# Substitutions in a minibinder against L-seryl-tRNA(Sec) selenium transferase

The starting design was a 63-residue minibinder that laid three helices against L-seryl-tRNA(Sec) selenium transferase from a Nitrospirota bacterium.

Target sequence, possibly a single domain: MMEYLDEDRAVENIPTLKMLLQKPEKIRERAKKIALLLKRKVKAAKIELTEDTSKSGGGSLPEIEFPTYAVLISPDNISVNDLEERLRKGAPSIVARIKDNALLLDARTIREDEIGSLVKGVHAALY

Starting binder: SRAERKARLLARGERILARLRRGGSERAEAQRELLEVLIQFFRENDDDPRMVDAFERQLRKLQ

In silico complex, binder last:
């Protein structure tokens, strides 16, 4: 998980068995925490919880879809593409997907100890 | 015991992942095997059927 926020280590990000075996309820609780913190800190975007799928594909792994919970960020004043770029190029680097004109943060991939840095990074990208 | 079955299942999952990291493995076979491990794990360790249901659907598509 630090690898998602550490640009130097993102090149060979192969998921561990532990990440794949996370229970949905644990992921949902993490997504709710992230959404709550973002709603308190960020007013320039709409923050929503959603169900989605994580995919294991990338490099040598077979593509398997995992039910997950995610946070959607719909910025008010910049494009979703601009938000994605700012997050990816920021310090720490935050890699996220774009889905249906919103930025998607898959809670499966975000460690508890990364949440504070993530919330600060999103705030910095929007302000 | 349940603990022993879980340990064997986790070891199998780790072996599948290790094989994939070395490369050259047939992806469809590795995908099927990993899905089987995931199905068994969640069937025995999670009351919510959604994970098992999702993996079973994917396994059926491979067969």
């Amino acid at each position: 998980m630090m690898e998602y926020l550490d640009e130097d280590r993102a090149v060979e990000n192969i998921p561990t068995l532990k990440m794949l075996l996370q229970k949905p309820e644990k992921i949902r609780e993490r997504a709710k925490k992230i959404a709550l913190l973002l709603k308190r800190k960020v007013k320039a975007a709409k923050i929503e919880l959603t169900e989605d799928t994580s995919k294991s594909g990338g490099g040598s792994l077979p593509e398997i879809e995992f039910p997950t919970y995610a946070v959607l960020i719909s910025p008010d004043n910049i494009s979703v593409n601009d938000l994605e770029e700012r997050l990816r190029k920021g310090a720490p680097s935050i890699v996220a997907r774009i889905k249906d004109n919103a930025l998607l943060l898959d809670a499966r991939t975000i460690r508890e100890d990364e949440i504070g840095s993530l919330v600060k990074g999103v705030h910095a990208a929007l302000y | 015991s349940r603990a022993e079955r879980k340990a064997r299942l986790l070891a199998r999952g780790e072996r599948i992942l290790a094989r994939l990291r070395r490369g050259g493995s047939e992806r469809a076979e590795a995908q099927r095997e990993l899905l089987e491990v995931l199905i068994q794990f969640f069937r025995e360790n999670d009351d919510d059927p959604r994970m098992v249901d999702a993996f079973e659907r994917q396994l059926r598509k491979l067969q």

Helix 1 rested on target Ile14 and Leu17 and reached the loop at Ser60 to Pro62. Helix 2 spanned that loop, the strand residues Ile64 and Phe66, and target Leu21, while helix 3 followed the target strand to Pro67 and Tyr69. All structures and outcomes here were predicted, not measured, and real binding may differ. Each mutant was compared with its parent, the best design at that point.

## 1. Arg27Glu, Arg50Gln, Gln58Glu

Binder Arg27 and Gln58 had hydrogen-bonded to the target backbone, at Gly59 to Leu61 and at Glu65 respectively, and Arg50 had paired with target Glu51. According to the model, these substitutions likely weakened binding greatly. No reliable pose emerged, perhaps because added negative charge faced an acidic surface.

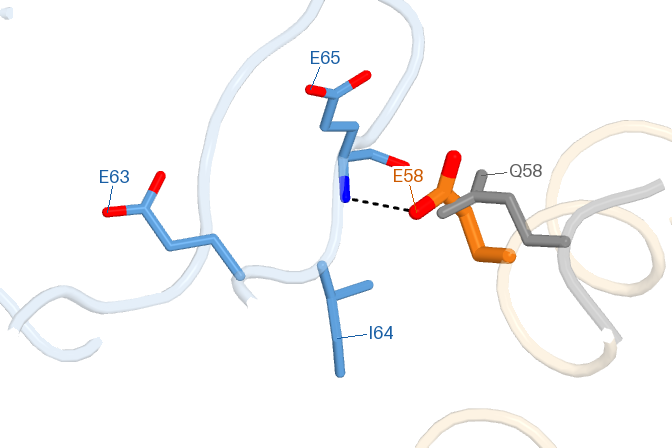
Gln58Glu beside target Glu63, Ile64 and Glu65, with the old side chain gray, the new orange and target residues blue. The close-ups each come from a single predicted structure, whose polar contacts are dashed; some don't hold up in repeat predictions, and the text doesn't count them.

## 2. Glu14Lys, Arg21Glu, Gln31Met, Leu34Lys

Binder Glu14 and Arg21 had touched target Leu17 and Ile14 respectively, while Gln31 and Leu34 shared target Ile64. Predicted affinity fell far below the parent's. The mutant could not be placed confidently; a lysine against the nonpolar Ile64 was one plausible cause.

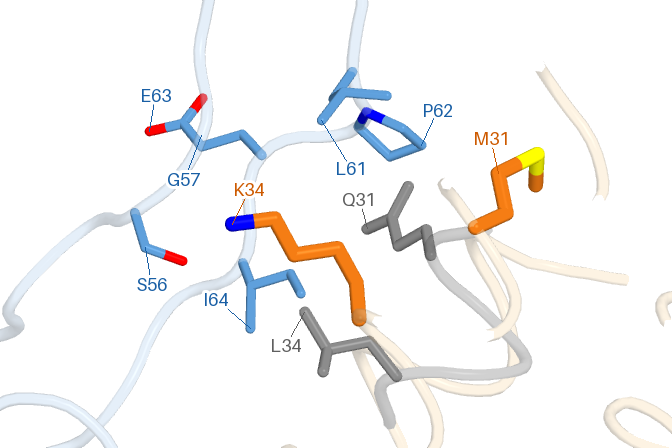
Leu34Lys and Gln31Met near target Pro62, Glu63 and Ile64.

## 3. Phe42Ile, Arg50Phe

Binder Phe42 had covered target Leu21 and Gln22, and Arg50 had bonded to target Glu51 and Tyr69. The pair amounted to a large predicted loss. Ile42 only grazed Leu21, and Phe50 lay on target Pro67, which apparently did not make up for the lost packing and polar bonds.

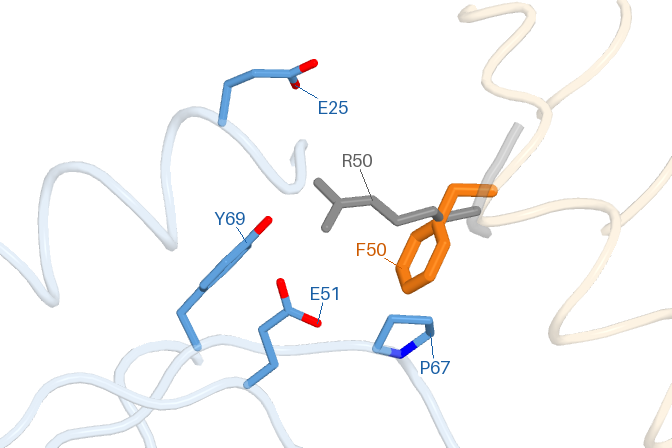
Arg50Phe near target Glu51, Pro67 and Tyr69.

## 4. Leu10Ile, Glu14Leu

Both original helix 1 residues had leaned on target Leu17. The mutant was expected to bind better and became the parent. Ile10 made little contact, but Leu14 spread across target Ala10, Asn13, Ile14 and Leu17, and binder Arg21 gained a hydrogen bond to Asn13. Leucine probably suited this largely nonpolar helix face better than glutamate, although neither substitution was tested alone.

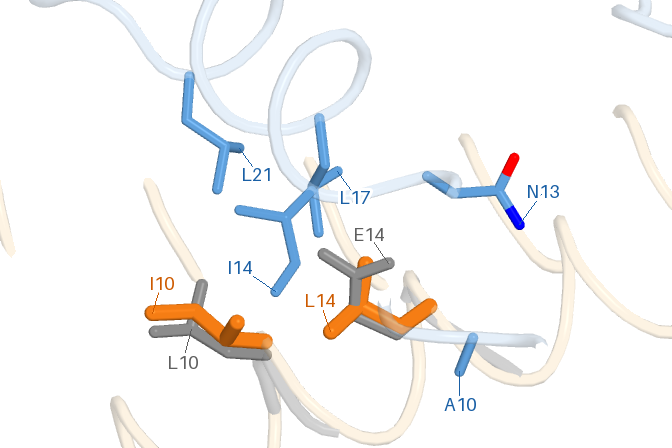
Glu14Leu and Leu10Ile near target Ala10, Ile14 and Leu17, with the old binder laid onto the new pose.

## 5. Leu14Trp, Ala54Met

Binder Leu14 had covered that helix face, and Ala54 had touched target Pro67. The prediction was a regression from the parent. Met54 reached further along the strand, but Trp14 retained only target Leu17, suggesting that the indole fitted poorly.

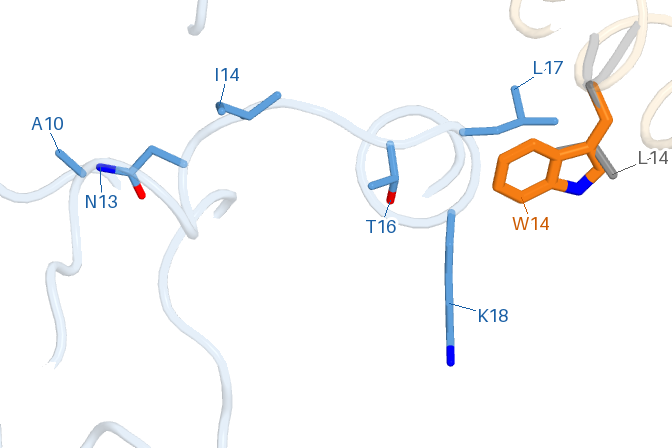
Leu14Trp near target Asn13, Ile14 and Leu17.

## 6. Phe41Arg, Arg50Lys, Ala54Val

Binder Phe41 had contacted target Leu21, Ala54 target Pro67, and Arg50 target Glu51, Pro67 and Tyr69. The model indicated that binding likely diminished. Arg41 and Val54 kept their partners, but Lys50 found no stable contact and binder Phe42 lost its packing; either loss could have contributed.

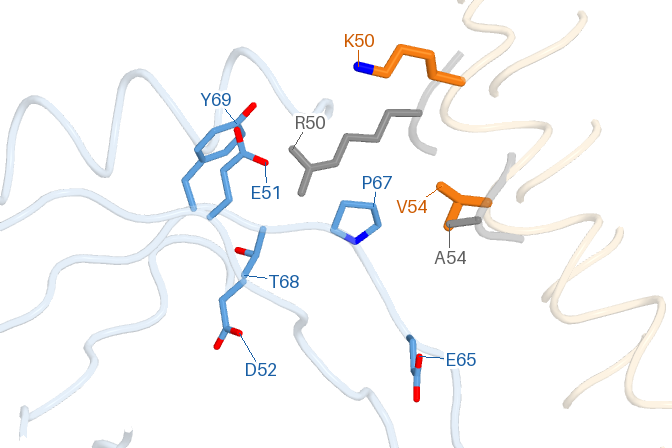
Arg50Lys and Ala54Val near target Glu51, Pro67 and Tyr69.

## 7. Leu14Phe, Arg27Met

Binder Leu14 had lain on the target helix, and Arg27 had bonded to the target loop backbone. Computed affinity roughly matched that of the parent, which was retained. Phe14 kept most of leucine's contacts, while Met27 and binder Leu34 met target Pro62. Nonpolar packing may have offset the lost hydrogen bonds.

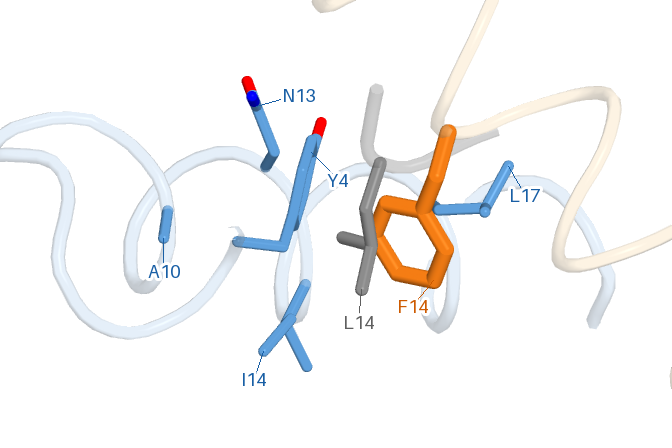
Leu14Phe near target Asn13, Ile14 and Leu17.

## 8. Gln31Asn, Leu34Phe, Asp48Ile, Arg50Leu

Binder Gln31 and Leu34 had shared target Ile64, Asp48 had brushed target Pro24, and Arg50 had formed a salt bridge with target Glu51. Together the substitutions were a predicted gain and were carried forward.

Asn31 preserved a hydrogen bond to the backbone of target Glu63, and Phe34 bridged target Leu17, Leu20, Pro62 and Ile64. Ile48 and Leu50 together covered target Lys23, Pro24 and Pro67, and binder Asp46 paired with Lys23. Broader hydrophobic burial plausibly outweighed the loss of arginine's bonds, though no single substitution could be credited.

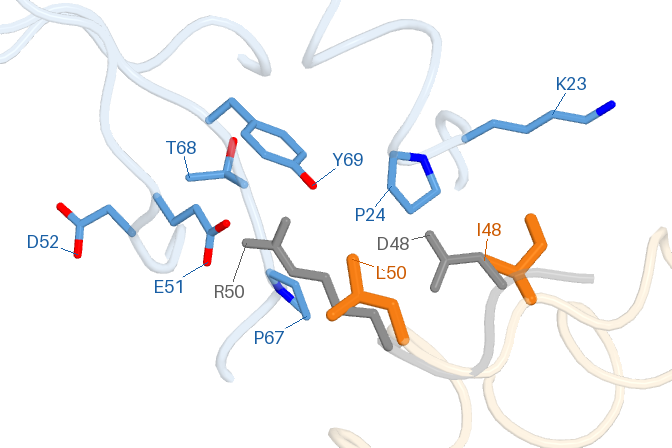
Arg50Leu and Asp48Ile near target Lys23, Pro24 and Pro67.

## 9. Leu17Trp, Phe55Leu, Gln58Ile

Binder Leu17 had sat among target Asn13, Leu17 and Pro62, while Phe55 and Gln58 held the target strand from Ile64 to Pro67. The mutant was expected to be far less able to bind. Without a dependable pose, crowding by tryptophan and a loosened hold on the strand remained conjectures.

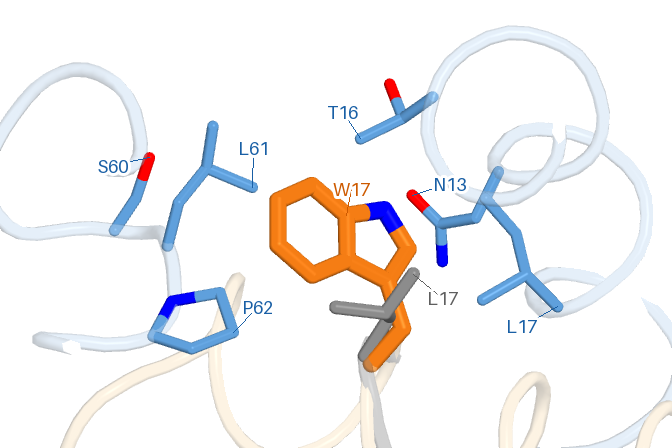
Leu17Trp near target Asn13, Leu17 and Pro62, with the mutant laid onto the earlier design's pose.

## 10. Phe34Ile, Phe55Gly

Binder Phe34 had bridged the target's helix and loop, and Phe55 had covered target Ile64, Phe66 and Pro67. Modelled binding was a step down from the parent. Both replacements made only glancing contact, suggesting that they were too small; glycine may also have destabilized helix 3.

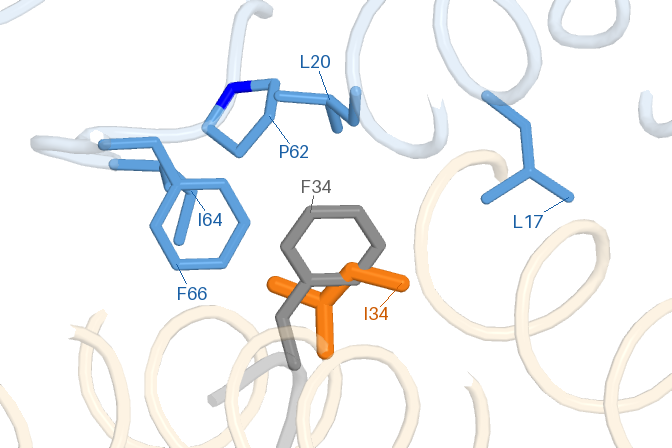
Phe34Ile near target Leu17, Leu20, Pro62 and Ile64.

## 11. Ile10Val, Leu17Phe, Leu38Ile

Binder Ile10 had grazed target Leu17, binder Leu17 had reached target Asn13, Leu17 and Pro62, and Leu38 had covered target Ile64 and Phe66. The model pointed to much weaker binding. Phe17 added target Leu61, Ile38 exchanged Ile64 for target Leu21, and binder Leu50 lost both target prolines. The altered shapes may have tilted the binder away from that patch.

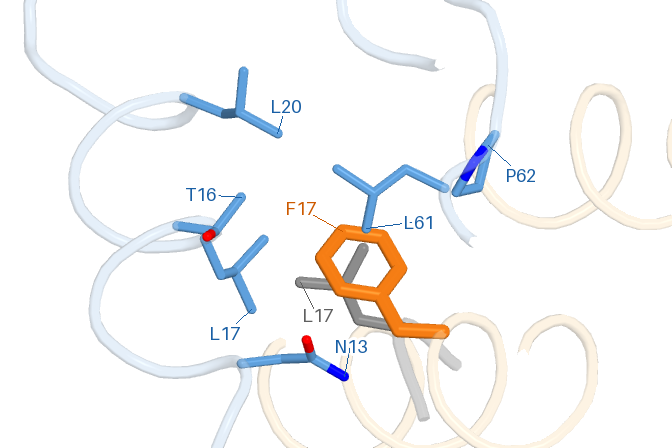
Leu17Phe near target Asn13, Leu17, Leu61 and Pro62.

## 12. Leu17Ile, Asp47Asn, Val52Ile

Binder Leu17 had contacted target Asn13, Leu17 and Pro62, whereas Asp47 in the loop and Val52 in helix 3 had no lasting partners on the target. Predicted affinity increased, and this mutant became the parent. Ile17 lay against target Asn13 and Leu61, while Asn47 and Ile52 still made no stable contact. The contacts did not explain the gain.

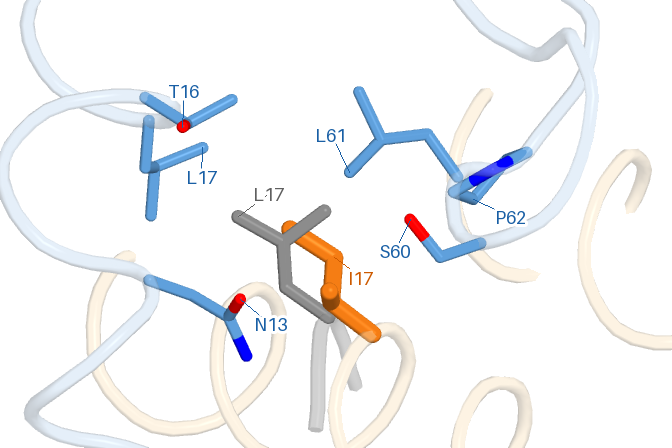
Leu17Ile near target Asn13, Leu61 and Pro62.

## 13. Ile17Leu, Arg22Glu, Arg27Gln

Binder Ile17 had touched target Asn13 and Leu61, and Arg22 and Arg27 had formed salt bridges with target Asp6 and Glu63 respectively. The set made little predicted difference, and the parent stayed. Binder Leu17 regained its earlier contacts, Glu22 disengaged, and Gln27 kept a bond to the backbone of target Leu61. Neither salt bridge appeared essential in this combination.

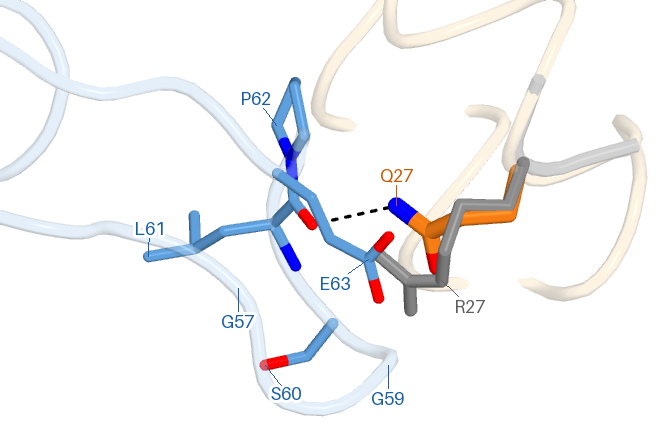
Arg27Gln near target Gly59, Leu61 and Glu63.

## 14. Arg27Leu, Asn31Asp

Binder Arg27 and Asn31 had both engaged target Glu63 and hydrogen-bonded to the loop's backbone. The mutant was expected to bind far less well. No convincing pose was found, possibly because a carboxylate approached Glu63 just as the neighboring positive charge was removed.

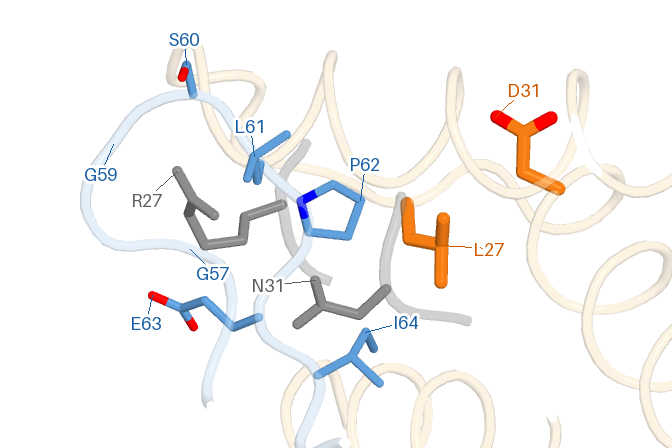
Arg27Leu and Asn31Asp near target Leu61, Pro62 and Glu63, with the mutant laid onto the earlier design's pose.

## 15. Ile17Ser, Arg27Leu, Phe42Trp

Binder Ile17 and Arg27 had held the target loop around Leu61, and Phe42 had rested on target Leu21. Computed binding fell short of the parent's. Trp42 extended to target Pro24 and Ser17 bonded to the backbone of target Ser60, but Leu27 made no polar bonds and binder Leu20 lost target Leu61 and Pro62. A weaker grip on the loop may have dominated.

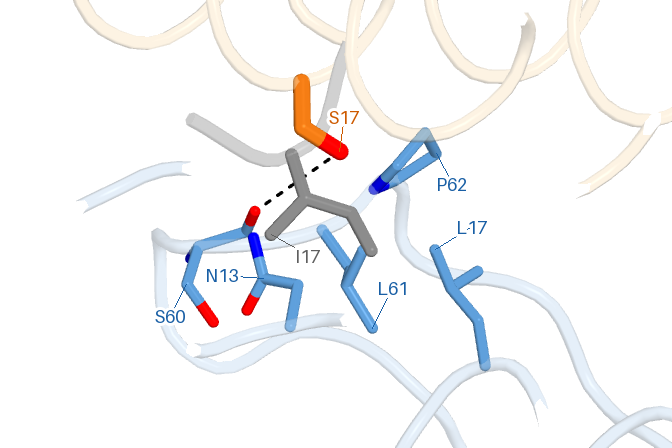
Ile17Ser near target Asn13, Ser60 and Leu61.

## 16. Leu14Met, Phe34Trp, Leu50Phe

Binder Leu14 and Phe34 had flanked target Leu17, and Leu50 had spanned target Pro24 and Pro67. By the model's account, binding likely dropped sharply. Phe50 kept both prolines, but Met14 lost target Asn13 and Ile14, and Trp34 lost target Leu20. Shape therefore seemed to matter as well as hydrophobicity.

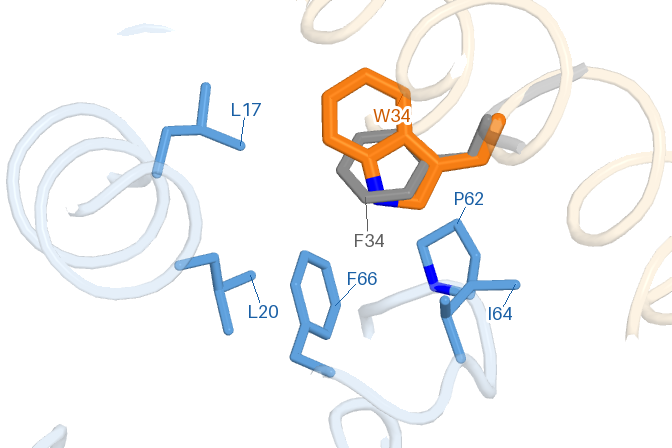
Phe34Trp near target Leu17, Leu20 and Pro62.

## 17. Phe42Trp, Leu50Pro

Binder Phe42 had touched target Leu21, and Leu50 target Pro24 and Pro67. Predicted affinity decreased relative to the parent. Trp42 spread from target Leu21 to Pro24, but Pro50 disengaged and binder Ile48 lost target Lys23. Proline may have disturbed the start of helix 3, although a cost from tryptophan could not be excluded.

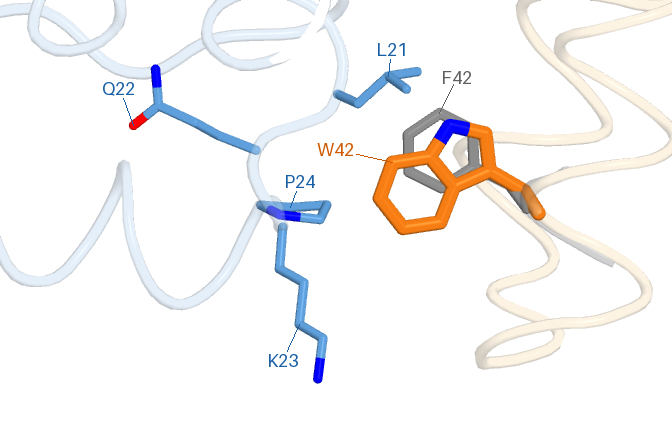
Phe42Trp near target Leu21, Gln22, Lys23 and Pro24.

## The resulting design and what the predictions favored

Mutant 12 was the best overall and was predicted to bind far better than the starting design. It carried Leu10Ile, Glu14Leu, Leu17Ile, Gln31Asn, Leu34Phe, Asp47Asn, Asp48Ile, Arg50Leu and Val52Ile.

Final binder: SRAERKARLIARGLRIIARLRRGGSERAEANREFLEVLIQFFRENDNIPLMIDAFERQLRKLQ

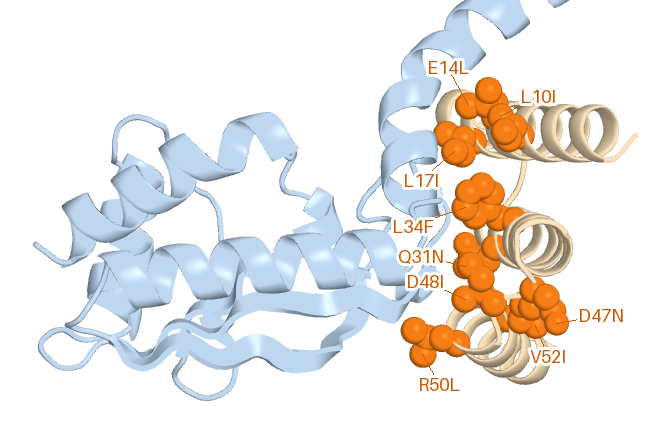
The final complex, with the target pale blue, the binder pale orange and side chains that differ from the start as orange spheres.

Because substitutions always came in groups, preferences at single positions remained inferences. The predictions favored a closely fitted hydrophobic face: leucine at binder position 14 against target Ile14 and Leu17, isoleucine or leucine at 17, and phenylalanine at 34 between target Leu20 and Pro62. Binder Ile48 and Leu50 covered the patch at target Pro24 and Pro67. The retained binder Leu38 and Phe55 lay on target Phe66, and Phe41 and Phe42 on target Leu21. Neutral amides at binder positions 31 and 58 supplied hydrogen bonds to the target backbone, while position 27 accepted arginine, glutamine or methionine.

The predictions disfavored combinations that placed acids at binder positions 27, 31 or 58, near target Glu63 and Glu65, or lysine at 34. The same held for those that shrank binder Phe34 or Phe55, put tryptophan at 14, 17, 34 or 42, or put phenylalanine at 17 or 50. Additional contacts from a larger side chain did not by themselves signal better predicted binding.